# A nanobody against a Neptunomonas lipoprotein

The starting design was a 114-residue nanobody modelled against a lipoprotein from Neptunomonas. It sat across an acidic helix of the target and reached over to a second patch near the target's C-terminus. All structures and binding outcomes here came from computation, and none was measured.

Target sequence: MKLLGPLLCCIWLTACTTHGVQNPNYTQVRSSLVVNDINNYGCAQPLISDIEYIIDTGVRVTETELHDHYSTTGCSVSGTLLDNGLVKDFTFDFGGLIYINDGTTIACGPSCCADPSFEYCTYEE

Starting nanobody: DVQLQESGGGLVQAGGSLRLSCAASGSGVPIYSMGWWRQAPGKEREFVARITSSGSTRLADSVKGRFTISIDSAENTLALQMNRLKPEDTAVYYCFALSGGGYWGQGTQVTVSS

Backbone model:
Amino acid sequence: MKLLGPLLCCIWLTACTTHGVQNPNYTQVRSSLVVNDINNYGCAQPLISDIEYIIDTGVRVTETELHDHYSTTGCSVSGTLLDNGLVKDFTFDFGGLIYINDGTTIACGPSCCADPSFEYCTYEE
Amino acid sequence: DVQLQESGGGLVQAGGSLRLSCAASGSGVPIYSMGWWRQAPGKEREFVARITSSGSTRLADSVKGRFTISIDSAENTLALQMNRLKPEDTAVYYCFALSGGGYWGQGTQVTVSS
């Protein structure tokens, strides 16, 4: 009976919204970014709009896809954003990769990389 | 495939304003972002502004405070409001759309006379 056995569900939660985990909706990247430049590469802090660009135009990737098609750079920023109102931590690697602490990775993939105005792109077929 | 048609270019005196429009049409593939680029004679095409489907915007430093980018969702058109125009804004302005790939319009001439 996990959490909501037939009898317990009828007694406790029959009127509840049955939406378990909503699809992620990442918004509101906060301006309190922390630059990670351990190797002293001179990593310049990205604009909030650069991070939002990947959220809006990027693709969710698996670990295999990440290994096969993308590169990390040694430059990153850490910050927070909202997922359906919940605060989550993220790290943005300047290779166009956003690692969110819920296990999701969003990457500037083939479509995102087709925009010549966007510099954070490492995708290779 | 996405087809883009710019309009609203023309001749204007320095200090004046113009509003460019870009109409997008094509297949049912979503458009994730749209933007404007410009190319002056003898120069490389340069970025002007972009906006994503969520409304996140970026403008080039040279146009911040003077230009505004927006999407009219009712007419499915991209707009660039250009205020306080300078002679150095003279260029062909190109619409760009990101939808599975990158697509360019034919361009519209903006000429700013001193």
């Amino acid at each position: 009976m996990k959490l909501l056995g037939p009898l317990l569900c009828c007694i406790w939660l029959t009127a509840c919204t049955t939406h378990g985990v909503q699809n992620p909706n990442y918004t509101q990247v906060r301006s309190s970014l922390v630059v990670n430049d351990i190797n002293n590469y001179g990593c310049a802090q990205p604009l909030i709009s650069d991070i939002e660009y990947i959220i809006d135009t990027g693709v969710r990737v698996t670990e295999t896809e990440l290994h096969d098609h993308y590169s990390t750079t040694g430059c990153s920023v850490s910050g927070t954003l909202l997922d359906n109102g919940l605060v989550k931590d993220f790290t943005f690697d300047f290779g166009g990769l956003i690692y969110i602490n819920d296990g999701t990775t969003i990457a500037c993939g083939p479509s995102c990389c087709a925009d010549p105005s966007f510099e954070y792109c490492t995708y290779e077929e | 495939d996405v087809q883009l048609q710019e309009s609203g270019g023309g001749l204007v005196q320095a200090g004046g304003s113009l509003r460019l429009s870009c109409a997008a049409s094509g297949s049912g593939v979503p458009i994730y972002s749209m933007g404007w680029w410009r190319q002056a004679p003898g120069k490389e095409r340069e970025f002007v502004a972009r906006i994503t489907s969520s409304g996140s915007t970026r403008l080039a430093d040279s146009v911040k405070g003077r230009f505004t980018i927006s999407i009219d969702s009712a007419e499915n058109t991209l707009a660039l409001q250009m205020n306080r125009l300078k002679p150095e804004d003279t260029a062909v302005y190109y619409c760009f759309a990101l939808s599975g790939g990158g697509y360019w319009g034919q361009g519209t001439q903006v000429t700013v006379s001193s």

Numbering runs sequentially along each chain and follows no antibody scheme.

CDR2 covered much of the helix. Its R50 and R58 both formed salt bridges with target D50, S56 hydrogen-bonded to target E52, and T52 and S54 did the same with target D56. From CDR1, Y32 lay against target T57 and S33 hydrogen-bonded to target Y53.

On the second patch, F96 and L98 of CDR3 covered the stretch from target A114 to P116, and the backbone of G100 bonded to target S111. Framework residues W37, F47 and W104 closed in around target P116 and S117.

Each candidate was made from the best design so far, called the reference, and compared with it.

## CDR1 and CDR2 on the acidic helix

The first candidate, Y32R, scored far above the starting design. The tyrosine had rested on target T57, and so did the arginine, with no new salt bridge, so the contacts alone did not explain the gain. One possibility is that a flexible, positive side chain suited a surface carrying so many carboxylates, since charges attract even without touching. Y32R was carried forward as the reference.

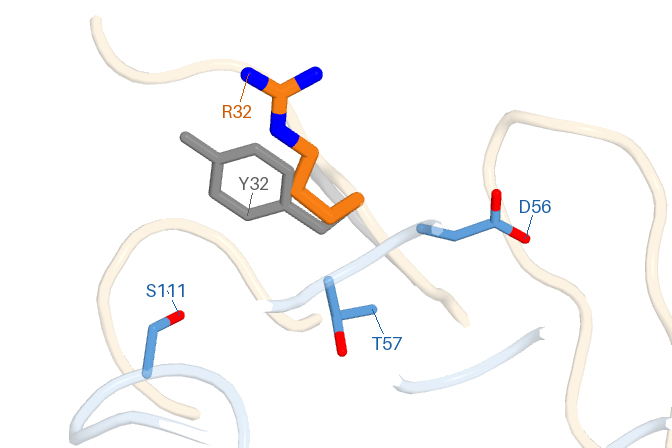
Y32R beside target D56, T57 and S111, with the old side chain in gray, the new one in orange and target residues in blue. Throughout, dashed lines are the polar contacts of just the one model drawn; some don't hold up in repeat predictions, and the text doesn't count them.

R50T, in CDR2, scored far below the reference. The arginine had paired with target D50, leaned on Y53 and hydrogen-bonded to both the side chain and the backbone of S117, tying the two target patches together. Threonine is uncharged and much shorter, so it probably could not span that gap. The model could not place this candidate with confidence.

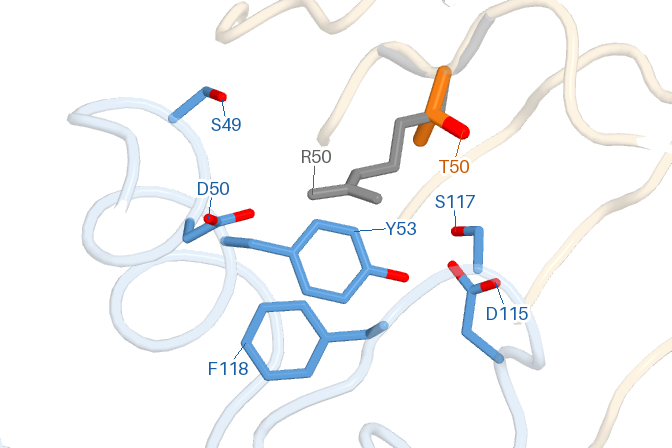
R50T laid onto the earlier pose, near target D50, Y53 and S117.

The pair S33A/S54G scored above the reference. In the reference, binder S33 packed against target Y53 without the hydrogen bond it had at the start, and alanine kept that packing. Binder S54 had hydrogen-bonded to target D56, whereas glycine only grazed it.

Shedding a hydroxyl with no target partner may have helped at position 33, and glycine may have eased the CDR2 turn, but neither edit was tested alone. Both were kept, making Y32R/S33A/S54G the reference.

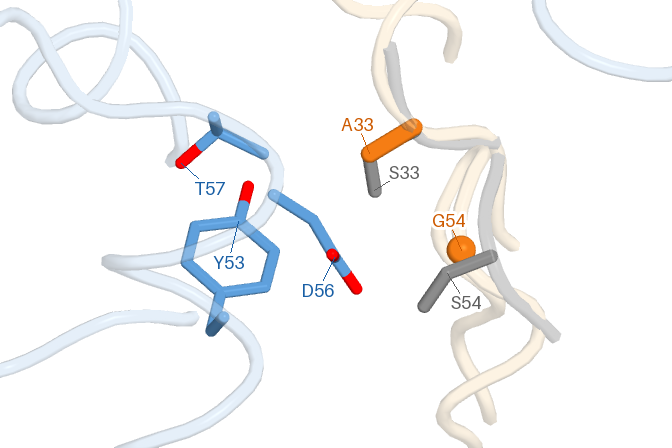
S33A/S54G with the old binder laid onto the new pose, beside target Y53, D56 and T57.

With S27E, the candidate scored level with the reference. Neither the serine nor the glutamate made lasting contact with the target. This part of CDR1 was presumably too far from the acidic helix for an extra negative charge to matter. The edit was not kept.

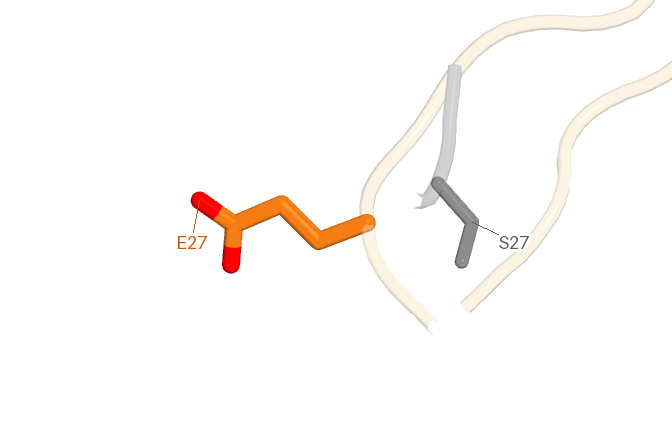
S27E, with no target residue close enough to be drawn.

S56T scored below the reference. The serine had both touched and hydrogen-bonded to target E52. Threonine still touched E52 and added packing on target S49, but its hydrogen bond went to target D56 instead. Its branched side chain may have fitted less comfortably against the helix, and the added contact brought no net benefit.

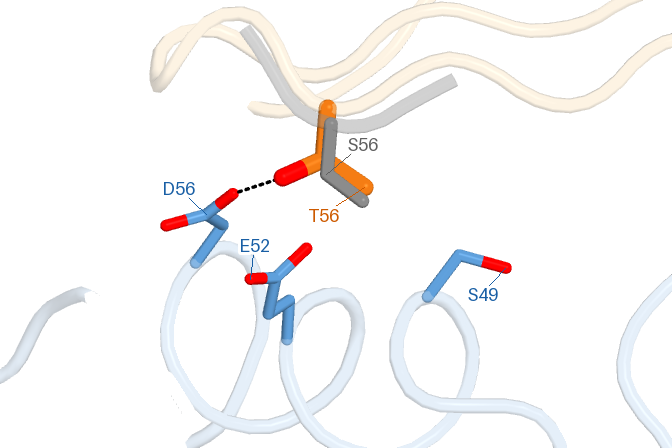
S56T among target S49, E52 and D56.

The candidate carrying P30Q/G54P also scored below the reference. Binder position 30 stayed clear of the target with either residue, while proline at 54 pressed on target D56, which glycine had only brushed. Proline restricts the backbone and lacks an amide hydrogen, so it may have suited the turn poorly. Removing the proline from CDR1 could also have altered that loop, and the two effects could not be separated.

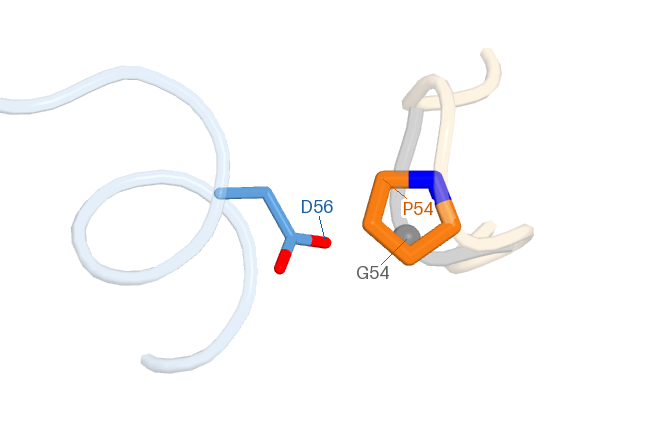
The G54P edit next to target D56.

R50Y scored far below the reference and gave no dependable pose. Tyrosine is large and could in principle stack on target Y53 or donate a hydrogen bond. However, it has no positive charge for target D50, and one hydroxyl is a poor substitute for the guanidinium group that had also engaged target S117. Bulk alone was apparently not enough here.

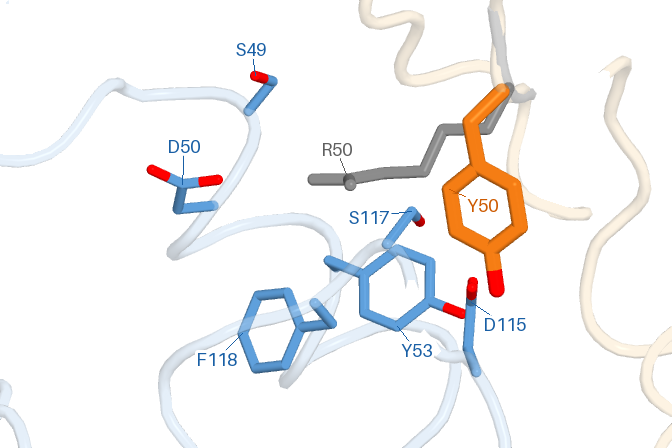
R50Y overlaid on the earlier pose, with target D50, Y53, D115 and S117 around it.

S53D likewise scored far below the reference. The binder's serine had made only glancing contact with target D56, yet with aspartate the complex could no longer be modelled confidently. The likely cause was a new carboxylate placed close to that of D56. A position that contributes little contact can still be sensitive to charge.

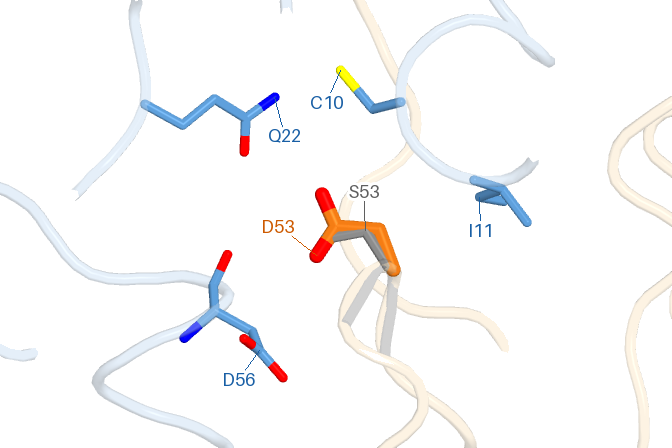
S53D set onto the earlier pose, near target I11, Q22 and D56.

## Where CDR2 and CDR3 meet the C-terminal patch

Combining R50P/G102K gave a candidate that scored far below the reference, with no reliable placement on the target. Proline could offer none of the arginine's bonds to target D50 and S117, and it might also have disturbed the binder's strand. Lysine replaced a CDR3 glycine that had just skimmed target A114. Given the earlier edits at position 50, losing the arginine was probably enough, so little could be learned about G102K.

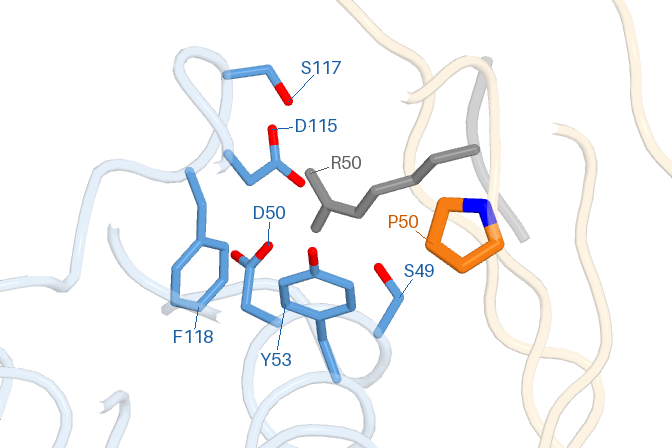
The R50P edit, shown with target D50, Y53 and S117.

L98D, in CDR3, scored far below the reference. The leucine had nestled among target T57, S111, A114 and D115, where the helix meets the C-terminal patch. The aspartate version had no convincing pose. A reasonable reading is that it removed a nonpolar plug and put a charge that is costly to bury beside the like charge of D115.

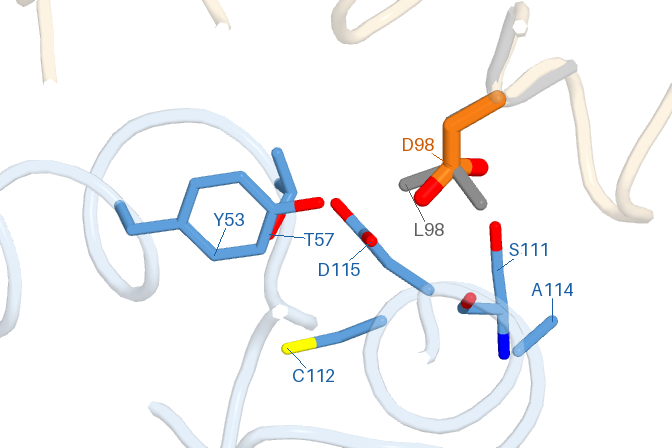
L98D placed on the earlier pose, among target T57, S111, A114 and D115.

## CDR1 and the edge of the site

R32K/S53A scored about even with the reference. Binder R32 by then touched target Q22 as well as T57, and lysine retained only the T57 contact. At binder position 53, a faint contact with target D56 gave way to equally faint ones with target I11 and W12. The result fitted the idea that a long, positive side chain was what counted at position 32, although the paired edit left that uncertain. Neither edit was carried forward.

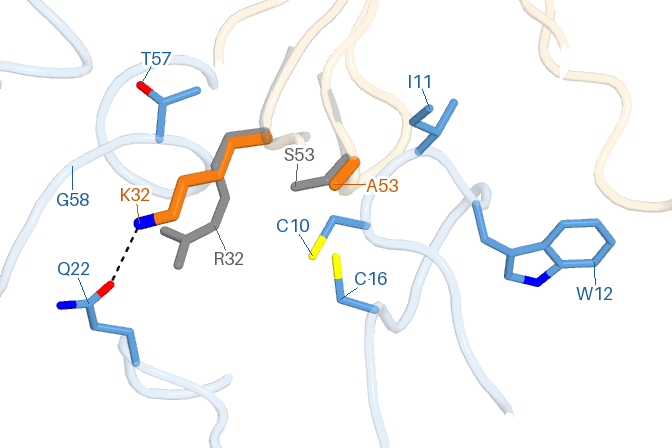
R32K/S53A with target I11, W12, Q22 and T57.

G26Y scored much the same as the reference. The modelled pose moved, but the tyrosine found no stable partner on the target, just as the glycine had found none. An aromatic ring at this end of CDR1 seemed to have nothing to hold on to, and the reference stayed as it was.

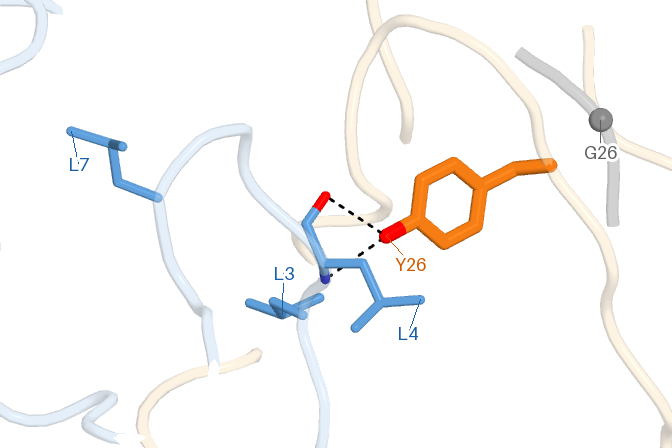
G26Y, drawn with target L3, L4 and L7.

## Around target D50 and D115

G54S/R58Y scored far below the reference and left the pose uncertain. The first edit restored the original serine where glycine had lightly touched target D56. The second removed an arginine that had lain against target L47 and formed a salt bridge with D50.

Serine at 54 had been compatible with a defined pose in the starting design, which made R58Y the likelier cause, though it was never isolated. Tyrosine might cover L47, but it could not replace the charge.

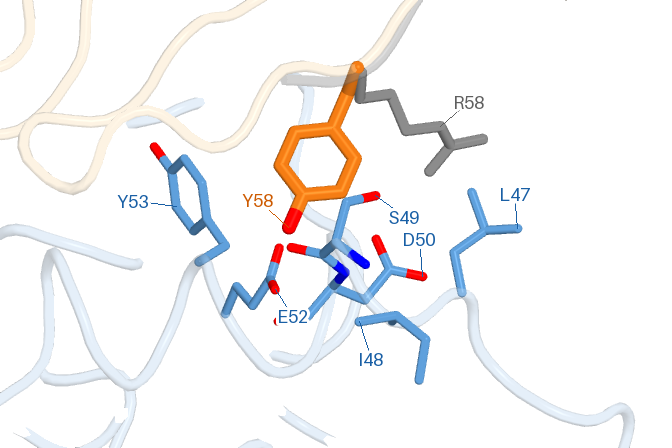
The R58Y edit laid onto the earlier pose, near target L47, D50 and E52.

F96R scored far below the reference. The phenylalanine had lain over target D115 and P116, and the arginine version could not be docked with confidence. An arginine near an aspartate might look attractive, but aromatic rings pack well against proline, and that fit was probably what this position supplied. Adding positive charge was therefore no general recipe for this acidic target.

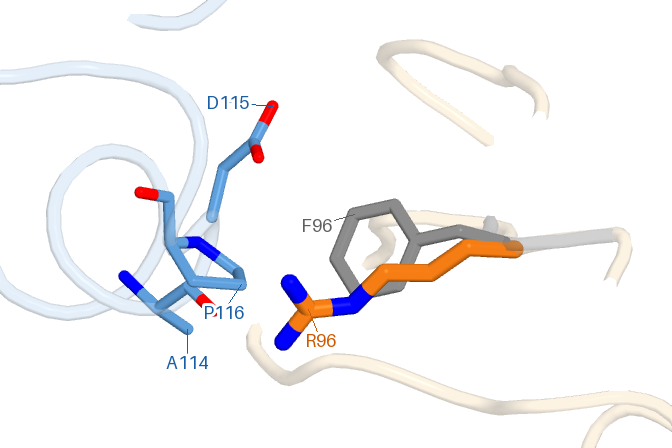
F96R superimposed on the earlier pose, beside target A114, D115 and P116.

R50N scored far below the reference, again without a trustworthy pose. Asparagine can donate hydrogen bonds, but it is neutral and probably too short to link target D50 and Y53 with S117 as the arginine had. Together with threonine, tyrosine and proline, it suggested that the position needed length, charge and hydrogen-bond donors in one side chain.

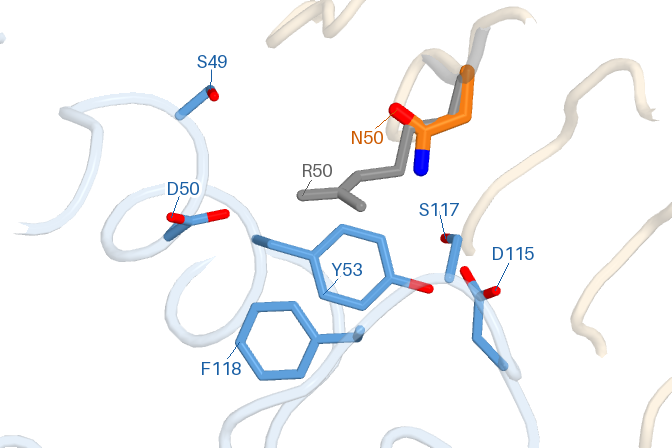
R50N on the earlier pose, with target D50, Y53 and S117.

## The CDR2 tip and its CDR1 neighbour

The candidate with I31M/S56A scored on a par with the reference. Binder I31 had grazed target I11, and methionine made no consistent contact. Alanine at 56 gave up the hydrogen bond to target E52 but packed against E52 and S49, while the backbone of the binder's own T57 gained a hydrogen bond to target S49.

The serine's bond thus appeared replaceable, which suggested that the earlier S56T had suffered more from its shape than from losing that bond. I31M clouded the comparison somewhat, and neither edit was kept.

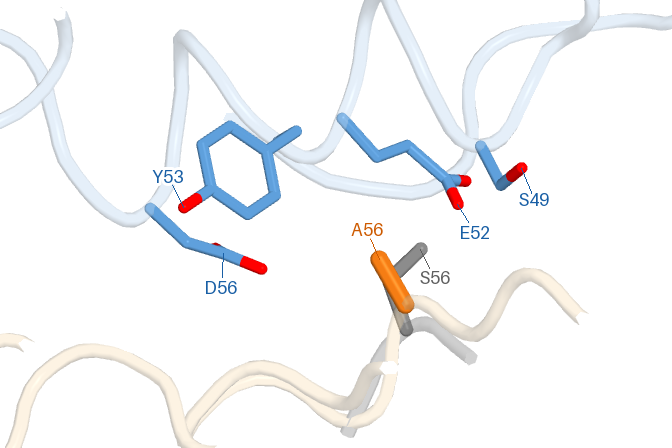
The S56A edit beside target S49, E52 and D56.

S53A on its own scored roughly level with the reference and was not adopted. The pose shifted, the residue's slight contact moved from target D56 to target T14, and binder I31 came to rest on target W12. The serine hydroxyl seemed dispensable, so the earlier drop with S53D was more plausibly due to the added charge. The result also made it less likely that S53A had masked a large effect of R32K.

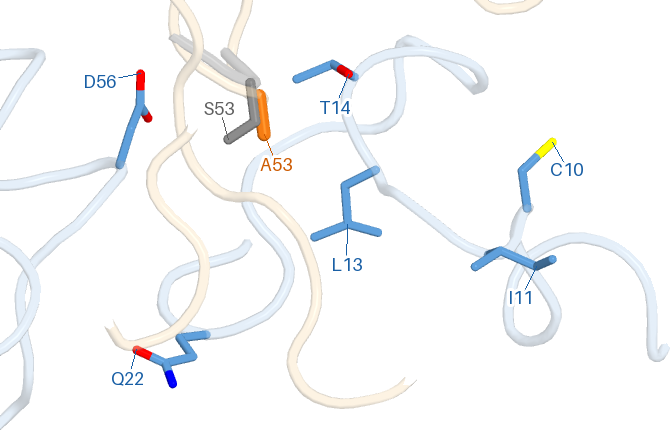
S53A near target I11, T14, Q22 and D56.

## What this target wants from a binder

The best design was Y32R/S33A/S54G, which scored far above the start and had a confidently predicted interface. It kept the central CDR2 and CDR3 contacts, and its framework residues I71 and N76 also touched target W12.

Final nanobody: DVQLQESGGGLVQAGGSLRLSCAASGSGVPIRAMGWWRQAPGKEREFVARITSGGSTRLADSVKGRFTISIDSAENTLALQMNRLKPEDTAVYYCFALSGGGYWGQGTQVTVSS

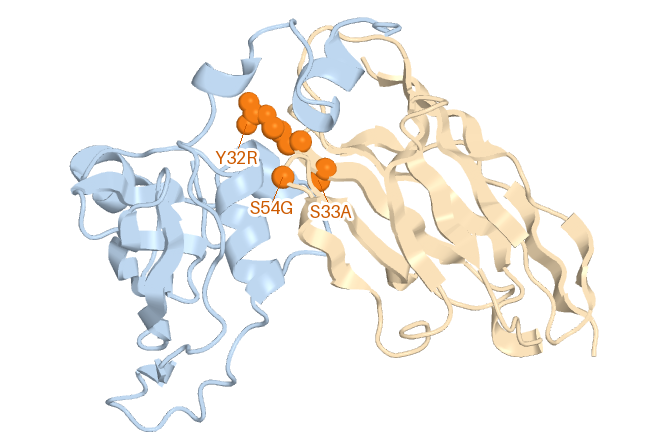
The final complex, with the target in pale blue, the binder in pale orange and side chains that differ from the start as orange spheres.

The predictions favored a binder that met the acidic helix with positive charge and the C-terminal patch with nonpolar packing. Binder R50 was the clearest requirement, linking target D50 and Y53 to S117, and R58 probably mattered as a second partner for D50. They favored an aromatic ring at 96 over target P116 and a hydrophobic side chain at 98 between target T57 and A114. Binder W37, F47, T52 and G100 also held their contacts, but were never varied.

Around that core, the predictions preferred a long, positive residue at binder position 32, with arginine giving the largest gain and lysine apparently comparable. Small residues suited the rest of the helix face: alanine at 33 together with glycine at 54, and serine or alanine at 53 and 56. The edits at 26 and 27 made no appreciable difference.

The changes to avoid, on these predictions, were replacing R50, putting aspartate at 53 or 98, trading F96 for arginine and using threonine at 56. Proline at 54 and tyrosine at 58 also looked unfavorable, though each was seen only alongside another edit.